A valine in a loop between two strands was the landmark of this site, offering a greasy knob close to several acidic side chains. It belonged to the target, ketohydroxyglutarate aldolase from Nostocales, of which this sequence may be one domain: MSTVNIVVSVDDEHLHQILDAVTNLQAAGMSVENVMPEVGVISGSVDSTQLETLSQIEGVAAVEISRNMRAI

The starting binder was a helical miniprotein of 86 residues: SEEEEFEEFKEWFERVMEELPEEFPPEFDEELYEAMRGMLAVVKKKYKKKKKLSKSELRELVEKRMRKGFPQNFEQFKAIMEKHKQ

Predicted starting complex, target first:
């Protein structure tokens, strides 16, 4: 069991429905800590085994692990 | 090349990220860092979908979202972005 901090980005076409993305991310197991709707960014934590599932959710552009600022 | 444009964008983005704490001392906001990382991920996705984006177009995608997300800080943020164009 390995919980990782992540940043989830919402693509431009789904920004108006970011709360739907939040709901779907939570249903997949993400603990949502912050939602920046105008930027299109959702941050929080999740079990590392769910990263692939989160990245496939409708409207999710990318999932990034928030571990090391040097690895960009 | 298209790959060179993306790499130049990433270098610019990293320089902007490094300067943020200097321009927003000592109240630098973790939300701004998270926002910048999220915007980089959006730009990466758009680059993979449309490989003909110039570095200027990539930077504009970041600028557009920052203008909407941090309107009170946008002028300072824009100054940083302009400073590192090269």
């Amino acid at each position: 069991m390995s919980t990782v901090n992540i940043v989830v980005s919402v693509d431009d076409e789904h920004l108006h429905q970011i709360l739907d993305a939040v709901t779907n991310l939570q249903a997949a197991g993400m603990s949502v800590e912050n939602v920046m709707p105008e930027v299109g960014v959702i941050s929080g934590s999740v079990d590392s085994t769910q990263l692939e599932t989160l990245s496939q959710i409708e409207g999710v552009a990318a999932v990034e692990i928030s571990r090391n600022m040097r690895a960009i | 090349s298209e790959e060179e444009e993306f790499e130049e964008f990433k270098e610019w983005f990293e320089r902007v990220m490094e300067e943020l704490p200097e321009e927003f001392p000592p109240e630098f906001d973790e939300e701004l860092y998270e926002a910048m990382r999220g915007m980089l991920a959006v730009v990466k996705k758009k680059y993979k979908k449309k490989k003909k984006l110039s570095k200027s177009e990539l930077r504009e995608l970041v600028e557009k979202r920052m203008r909407k997300g941090f309107p009170q800080n946008f002028e300072q943020f824009k100054a940083i972005m302009e400073k590192h164009k090269q």

All structures and outcomes here were computed, not measured.

That valine, target Val39, lay against binder Ala35, Met39 and Phe70. The binder's second helix crossed the target's strands, while Arg65, on its third helix, reached the adjoining loops. Each design edited the reference, meaning the best binder so far.

## Design 1: positions 31, 42 and 68

The edits at issue were p.Glu31Ser, p.Val42Leu and p.Lys68Arg: predicted binding improved. Binder Arg68 rested against target Glu38, which lysine had only grazed, plausibly suiting that acidic loop. Ser31 gave up a hydrogen bond to target Asn34, but binder Glu34 gained one, and Leu42 remained in light contact. Binder Arg37 met target Val7, while the Gly38 hydrogen bond and Lys46 salt bridge disappeared. No edit could be credited alone, and all three entered the reference.

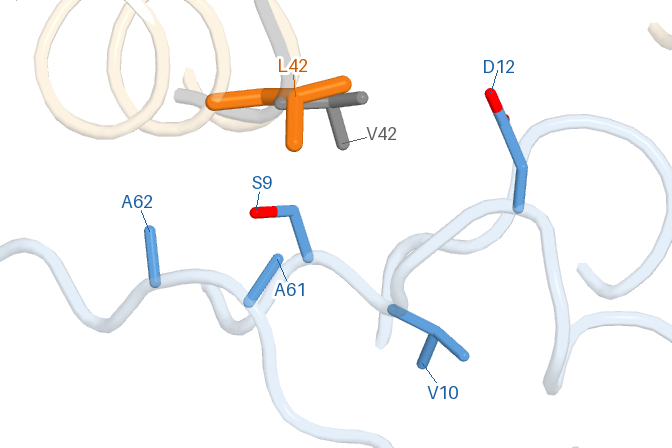
The p.Val42Leu edit, old side chain gray and new orange, with target Ser9, Val10, Asp12, Ala61 and Ala62 in blue. Throughout, dashed lines are the polar contacts of just the one model drawn; the text counts only contacts that most of the models share.

## Design 2: positions 35 and 42

Note p.Ala35Val with p.Leu42Phe: the pair greatly weakened predicted affinity. Binder Ala35 had nestled against target Met36 and Val39, and Leu42 had skimmed target Ser9, Ala61 and Ala62. The variant could not be placed reliably, so crowding by either larger side chain was only an inference.

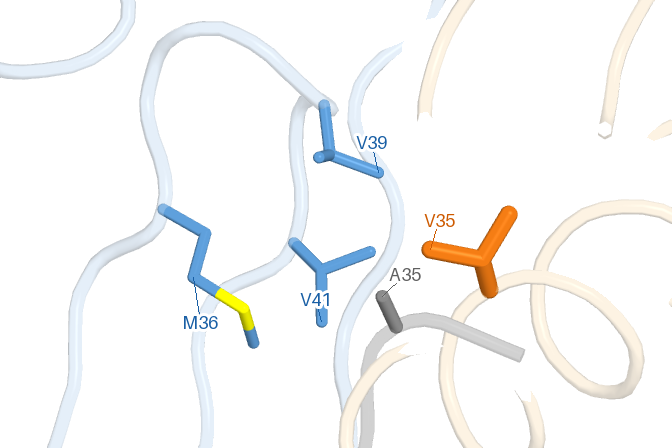
The p.Ala35Val edit laid onto the earlier pose, beside target Met36, Val39 and Val41.

## Design 3: positions 41, 42, 45 and 68

Compared with the reference, the binder carrying p.Ala41Leu, p.Leu42Ala, p.Lys45Leu and p.Arg68His showed a large loss of predicted affinity. Binder Ala41, Lys45 and Arg68 had touched target Glu64, Ala61 and Glu38, respectively. No dependable complex emerged, perhaps because more grease and less positive charge suited these acidic surroundings poorly.

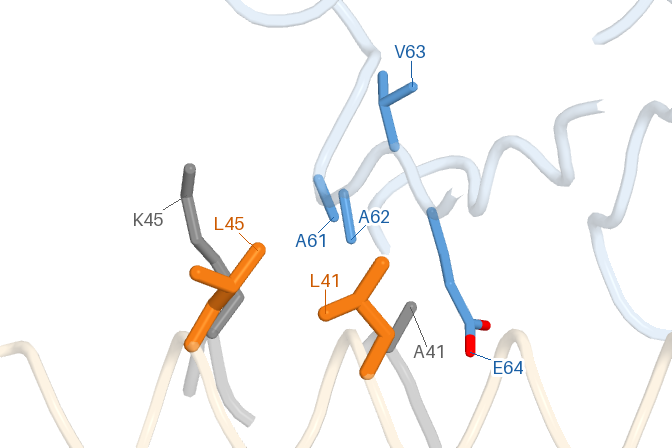
The p.Ala41Leu and p.Lys45Leu edits beside target Ala61 through Glu64.

## Design 4: positions 65, 68 and 70

Here the edits were p.Arg65Tyr, p.Arg68Ser and p.Phe70Arg: modelled binding worsened sharply, leaving no trustworthy arrangement. Binder Arg65 had hydrogen-bonded to the backbone of target Val10 and Val39 and formed a salt bridge with target Asp12, a network tyrosine could hardly reproduce. Replacing binder Phe70 also removed a nonpolar partner of target Val39.

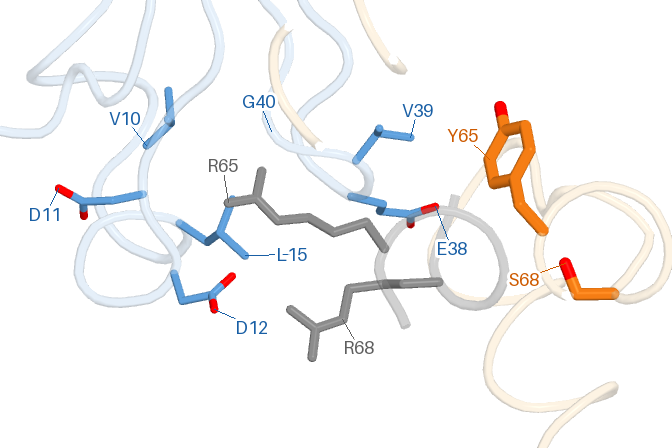
The p.Arg65Tyr and p.Arg68Ser edits on the earlier pose, near target Val10, Asp12, Glu38 and Val39.

## Design 5: position 35

Note p.Ala35Trp, made alone: it weakened predicted affinity. The binder's methyl group had fitted against target Met36 and Val39, and with an indole there the docking became uncertain. The likely lesson was that a hydrophobic patch need not have room for a large hydrophobic residue.

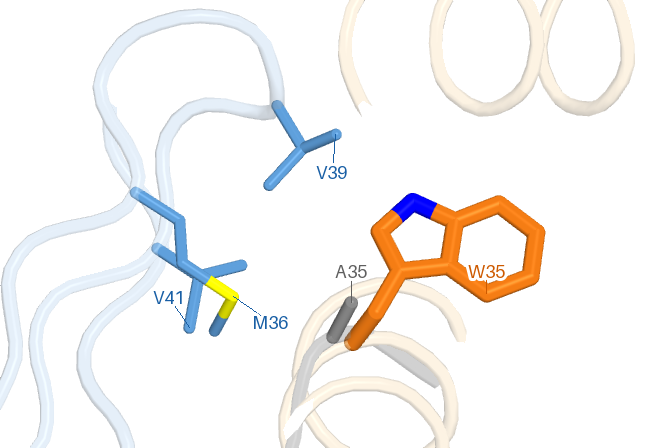
The p.Ala35Trp edit with target Met36, Val39 and Val41.

## Design 6: positions 30, 31, 34 and 65

Against the reference, the binder with p.Glu30Leu, p.Ser31Arg, p.Glu34Ala and p.Arg65Lys showed a steep fall in computed affinity and no settled placement. Alanine could not keep binder Glu34's hydrogen bonds to target Asn34 and Ser43. Lysine preserved binder Arg65's charge but lacked its branched array of hydrogen-bond donors. Either loss might have mattered.

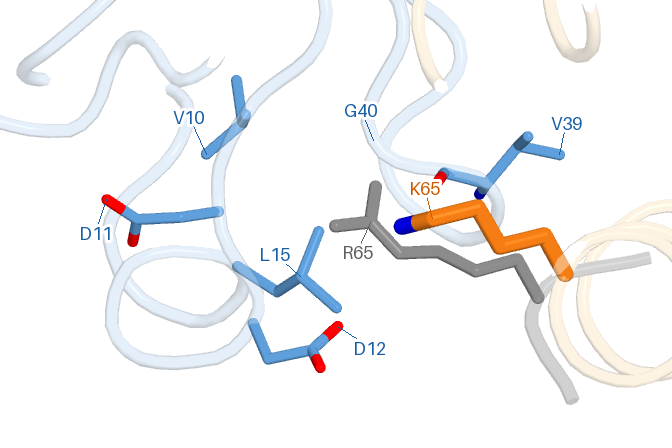
The p.Arg65Lys edit on the earlier pose, among target Val10, Asp12, Leu15 and Val39.

## Design 7: positions 44, 68 and 69

This design concerned p.Lys44Asn, p.Arg68Ser and p.Gly69Ser: predicted binding became far worse. Binder Lys44 had formed a salt bridge with target Glu64, and Arg68 had leaned on target Glu38. Without a credible complex, the loss of these charges could not be separated from the added side chain at binder position 69.

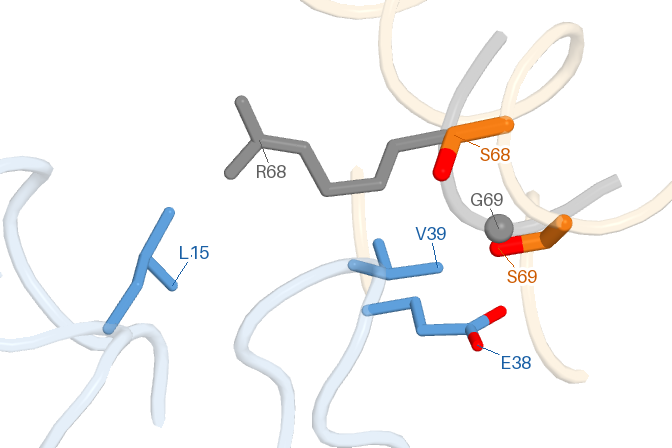
The p.Gly69Ser and p.Arg68Ser edits on the earlier pose, near target Leu15, Glu38 and Val39.

## Design 8: position 69

Note p.Gly69His by itself: it severely weakened expected affinity and left the binder's placement unresolved. Binder Gly69 had only brushed target Glu38 and Val39. Its value probably lay in having no side chain, which let the third helix approach that loop.

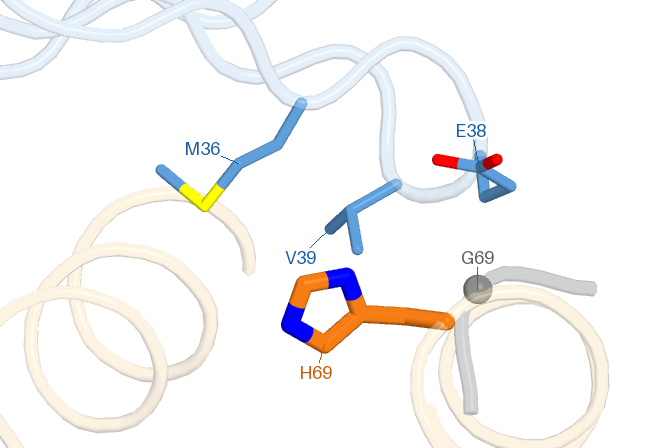
The p.Gly69His edit beside target Met36, Glu38 and Val39.

## Design 9: positions 34, 39, 41 and 45

Relative to the reference, the binder bearing p.Glu34Asp, p.Met39Ala, p.Ala41Met and p.Lys45Ser showed much lower predicted affinity, with no reliable docking. The shorter aspartate may have failed to reach target Asn34 and Ser43, while alanine removed most of a side chain that had covered target Val39.

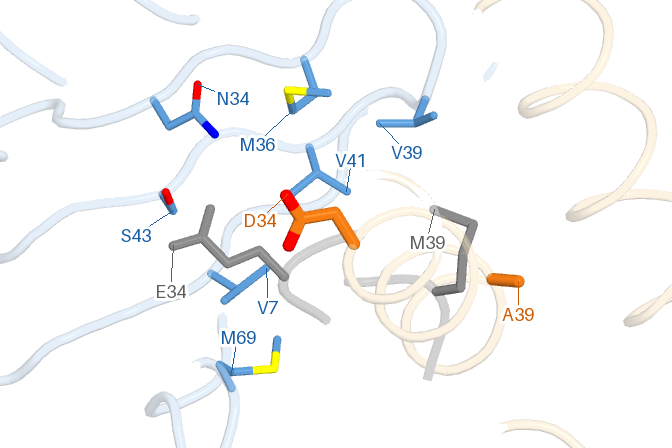
The p.Glu34Asp and p.Met39Ala edits with target Asn34, Met36, Val39 and Ser43.

## Design 10: positions 34, 61, 65 and 68

Under examination were p.Glu34Asn, p.Leu61Phe, p.Arg65His and p.Arg68Lys: modelled binding worsened, and the binder shifted. Its new Asn34 touched target Val7 but lacked the glutamate's hydrogen bonds, and His65 kept only a contact with target Val39. Gains such as binder Phe61 against target Asp12 apparently did not repay the lost polar bonds.

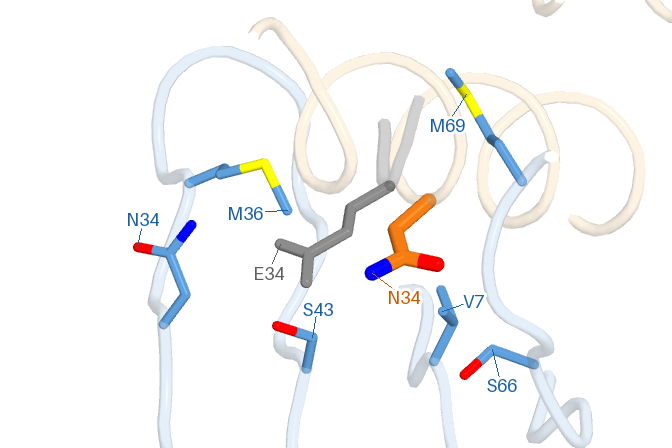
The binder's p.Glu34Asn edit near target Val7, Asn34, Ser43 and Met69.

## Design 11: positions 33, 42, 44 and 68

Note p.Tyr33Thr, p.Leu42Ala, p.Lys44Met and p.Arg68Met: together they greatly reduced predicted affinity, and no convincing complex remained. The binder lost the ring that had lain on target Met69 and the positive charges beside target Glu64 and Glu38. Methionine offered length but could form no salt bridge.

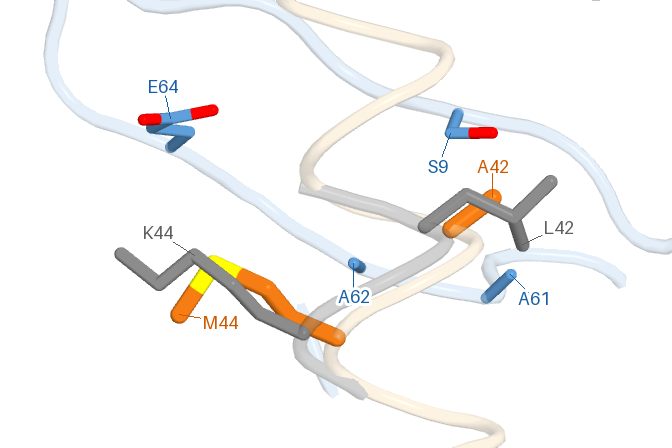
The p.Leu42Ala and p.Lys44Met edits with target Ser9, Ala61, Ala62 and Glu64.

## Design 12: position 37

Compared with the reference, the binder carrying p.Arg37Met showed a gain in predicted affinity. Binder Arg37 had lain against target Val7 and formed a salt bridge with target Glu64, whereas methionine kept only the valine contact. A flexible, uncharged chain seemingly suited this nonpolar spot on the strand well enough to outweigh the bridge. This became the reference.

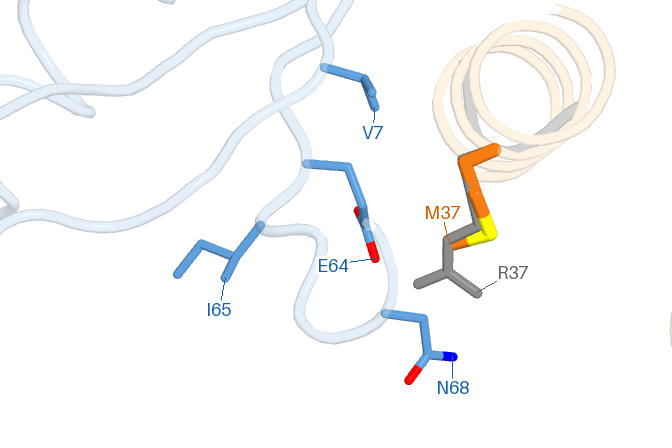
The p.Arg37Met edit beside target Val7 and Glu64.

## Design 13: positions 31, 38, 41 and 65

The edits considered were p.Ser31Phe, p.Gly38Leu, p.Ala41Leu and p.Arg65Phe: computed binding deteriorated badly. In the reference, binder Ser31 had hydrogen-bonded to target Asn34, and the Gly38 backbone to target Ser9. The variant's position was uncertain, but bulk may have lifted the second helix away, and phenylalanine could supply none of Arg65's polar bonds.

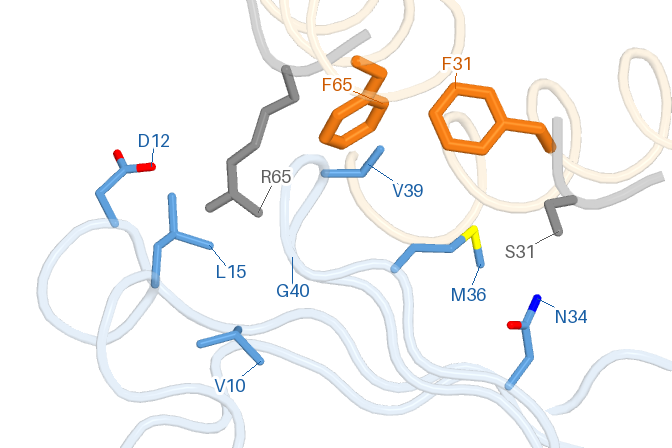
The p.Arg65Phe and p.Ser31Phe edits on the earlier pose, near target Val10, Asp12, Asn34 and Val39.

## Design 14: positions 35, 41, 45 and 70

Note p.Ala35Ile, p.Ala41Val, p.Lys45Tyr and p.Phe70Leu: they cut predicted affinity heavily and yielded no clear binding mode. The binder's alanines had sat against target Met36, Val39 and Glu64. Their beta-branched replacements were bulkier and less suited to a helix, one possible explanation alongside the loss of Phe70's ring from target Val39.

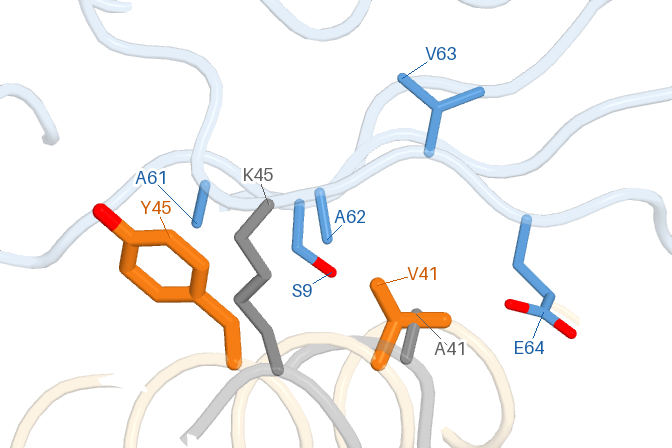
The p.Ala41Val and p.Lys45Tyr edits with target Ser9 and Ala61 through Glu64.

## Design 15: positions 39 and 75

Against the reference, the binder with p.Met39Leu and p.Glu75Pro showed higher expected affinity. Binder Leu39 kept methionine's contact with target Val39, perhaps fitting better as a less flexible chain. Position 75, in the binder's fourth helix, had no lasting target contact before or after, so its share was unexplained. Binder Glu34 gained contact with target Val7, and Lys46 a salt bridge with target Asp11. Both edits were carried forward.

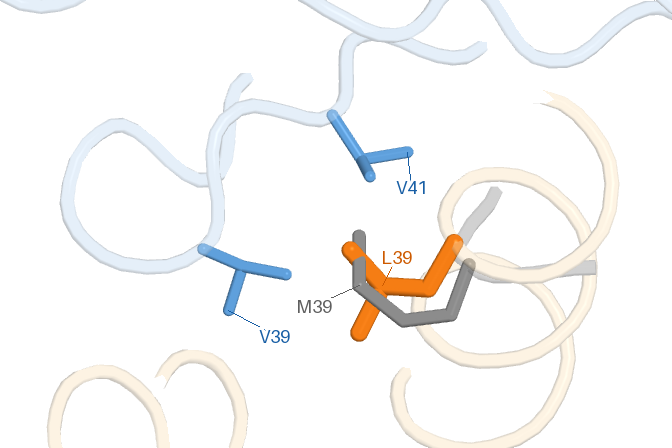
The p.Met39Leu edit beside target Val39 and Val41.

## Design 16: positions 37, 39, 46 and 68

At issue were p.Met37Leu, p.Leu39Ala, p.Lys46Asn and p.Arg68Asn: predicted binding worsened greatly. Binder Ala39 no longer reached target Val39, and Asn46 lost the bridge to target Asp11. Binder Asn68 still hydrogen-bonded to the backbone of target Glu38 but ceased to pack there. Binder Leu37's contacts with target Val7 and Ser66 evidently did not compensate.

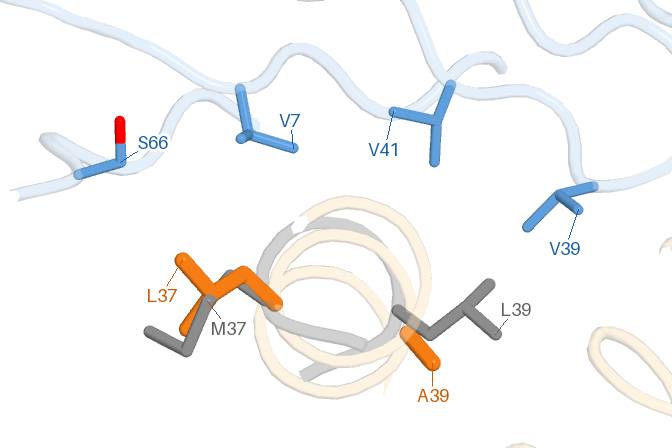
The p.Met37Leu and p.Leu39Ala edits with target Val7, Val39, Val41 and Ser66.

## Design 17: positions 31, 32, 45 and 73

Note p.Ser31Pro, p.Leu32Met, p.Lys45Glu and p.Asn73Lys: they improved predicted affinity and were kept. Binder Pro31, like serine, only grazed target Asn34 and Met36, while Met32 and Lys73 made no persistent contact. Binder Glu45 lost lysine's hydrogen bond to the backbone of target Ala61. Elsewhere, binder Leu42 met target Asp11, and binder Glu34 approached the like-charged target Glu33. These contacts did not explain the gain.

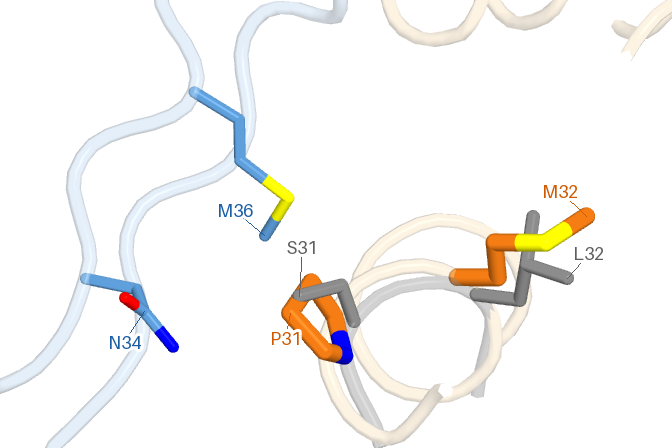
The p.Ser31Pro and p.Leu32Met edits near target Asn34 and Met36.

## What the predictions favored

Design 17 was the overall best, predicted to bind far better than the start: SEEEEFEEFKEWFERVMEELPEEFPPEFDEPMYEAMMGLLALVKEKYKKKKKLSKSELRELVEKRMRRGFPQKFPQFKAIMEKHKQ

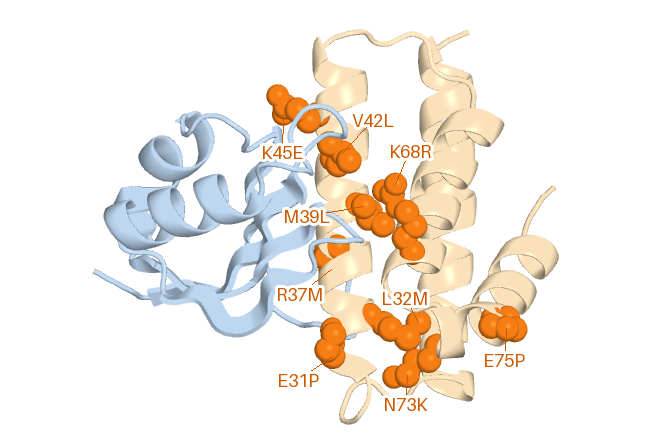
The final complex, target pale blue and binder pale orange, with side chains that differ from the start as orange spheres.

The predictions favored a close nonpolar fit around target Val39, built from binder Ala35, Leu39 and Phe70, with Gly69 leaving room for the loop. Small binder residues, Gly38 and Ala41, lay along the strands, and methionine was preferred to arginine at position 37, near target Val7.

The favored polar anchors were binder Arg65 for target Asp12 and the nearby backbone, Arg68 for target Glu38, Glu34 for target Ser43, and Lys46 for target Asp11. Every design replacing binder Arg65 or Glu34 fared worse, although neither was edited alone.

The clearest things to avoid, each tested singly, were tryptophan at binder position 35 and histidine at 69, which suggested keeping both small. Combined edits also argued, less directly, against enlarging binder positions 38 and 41, trimming 39 to alanine, or giving up the arginines facing the target's acidic loops.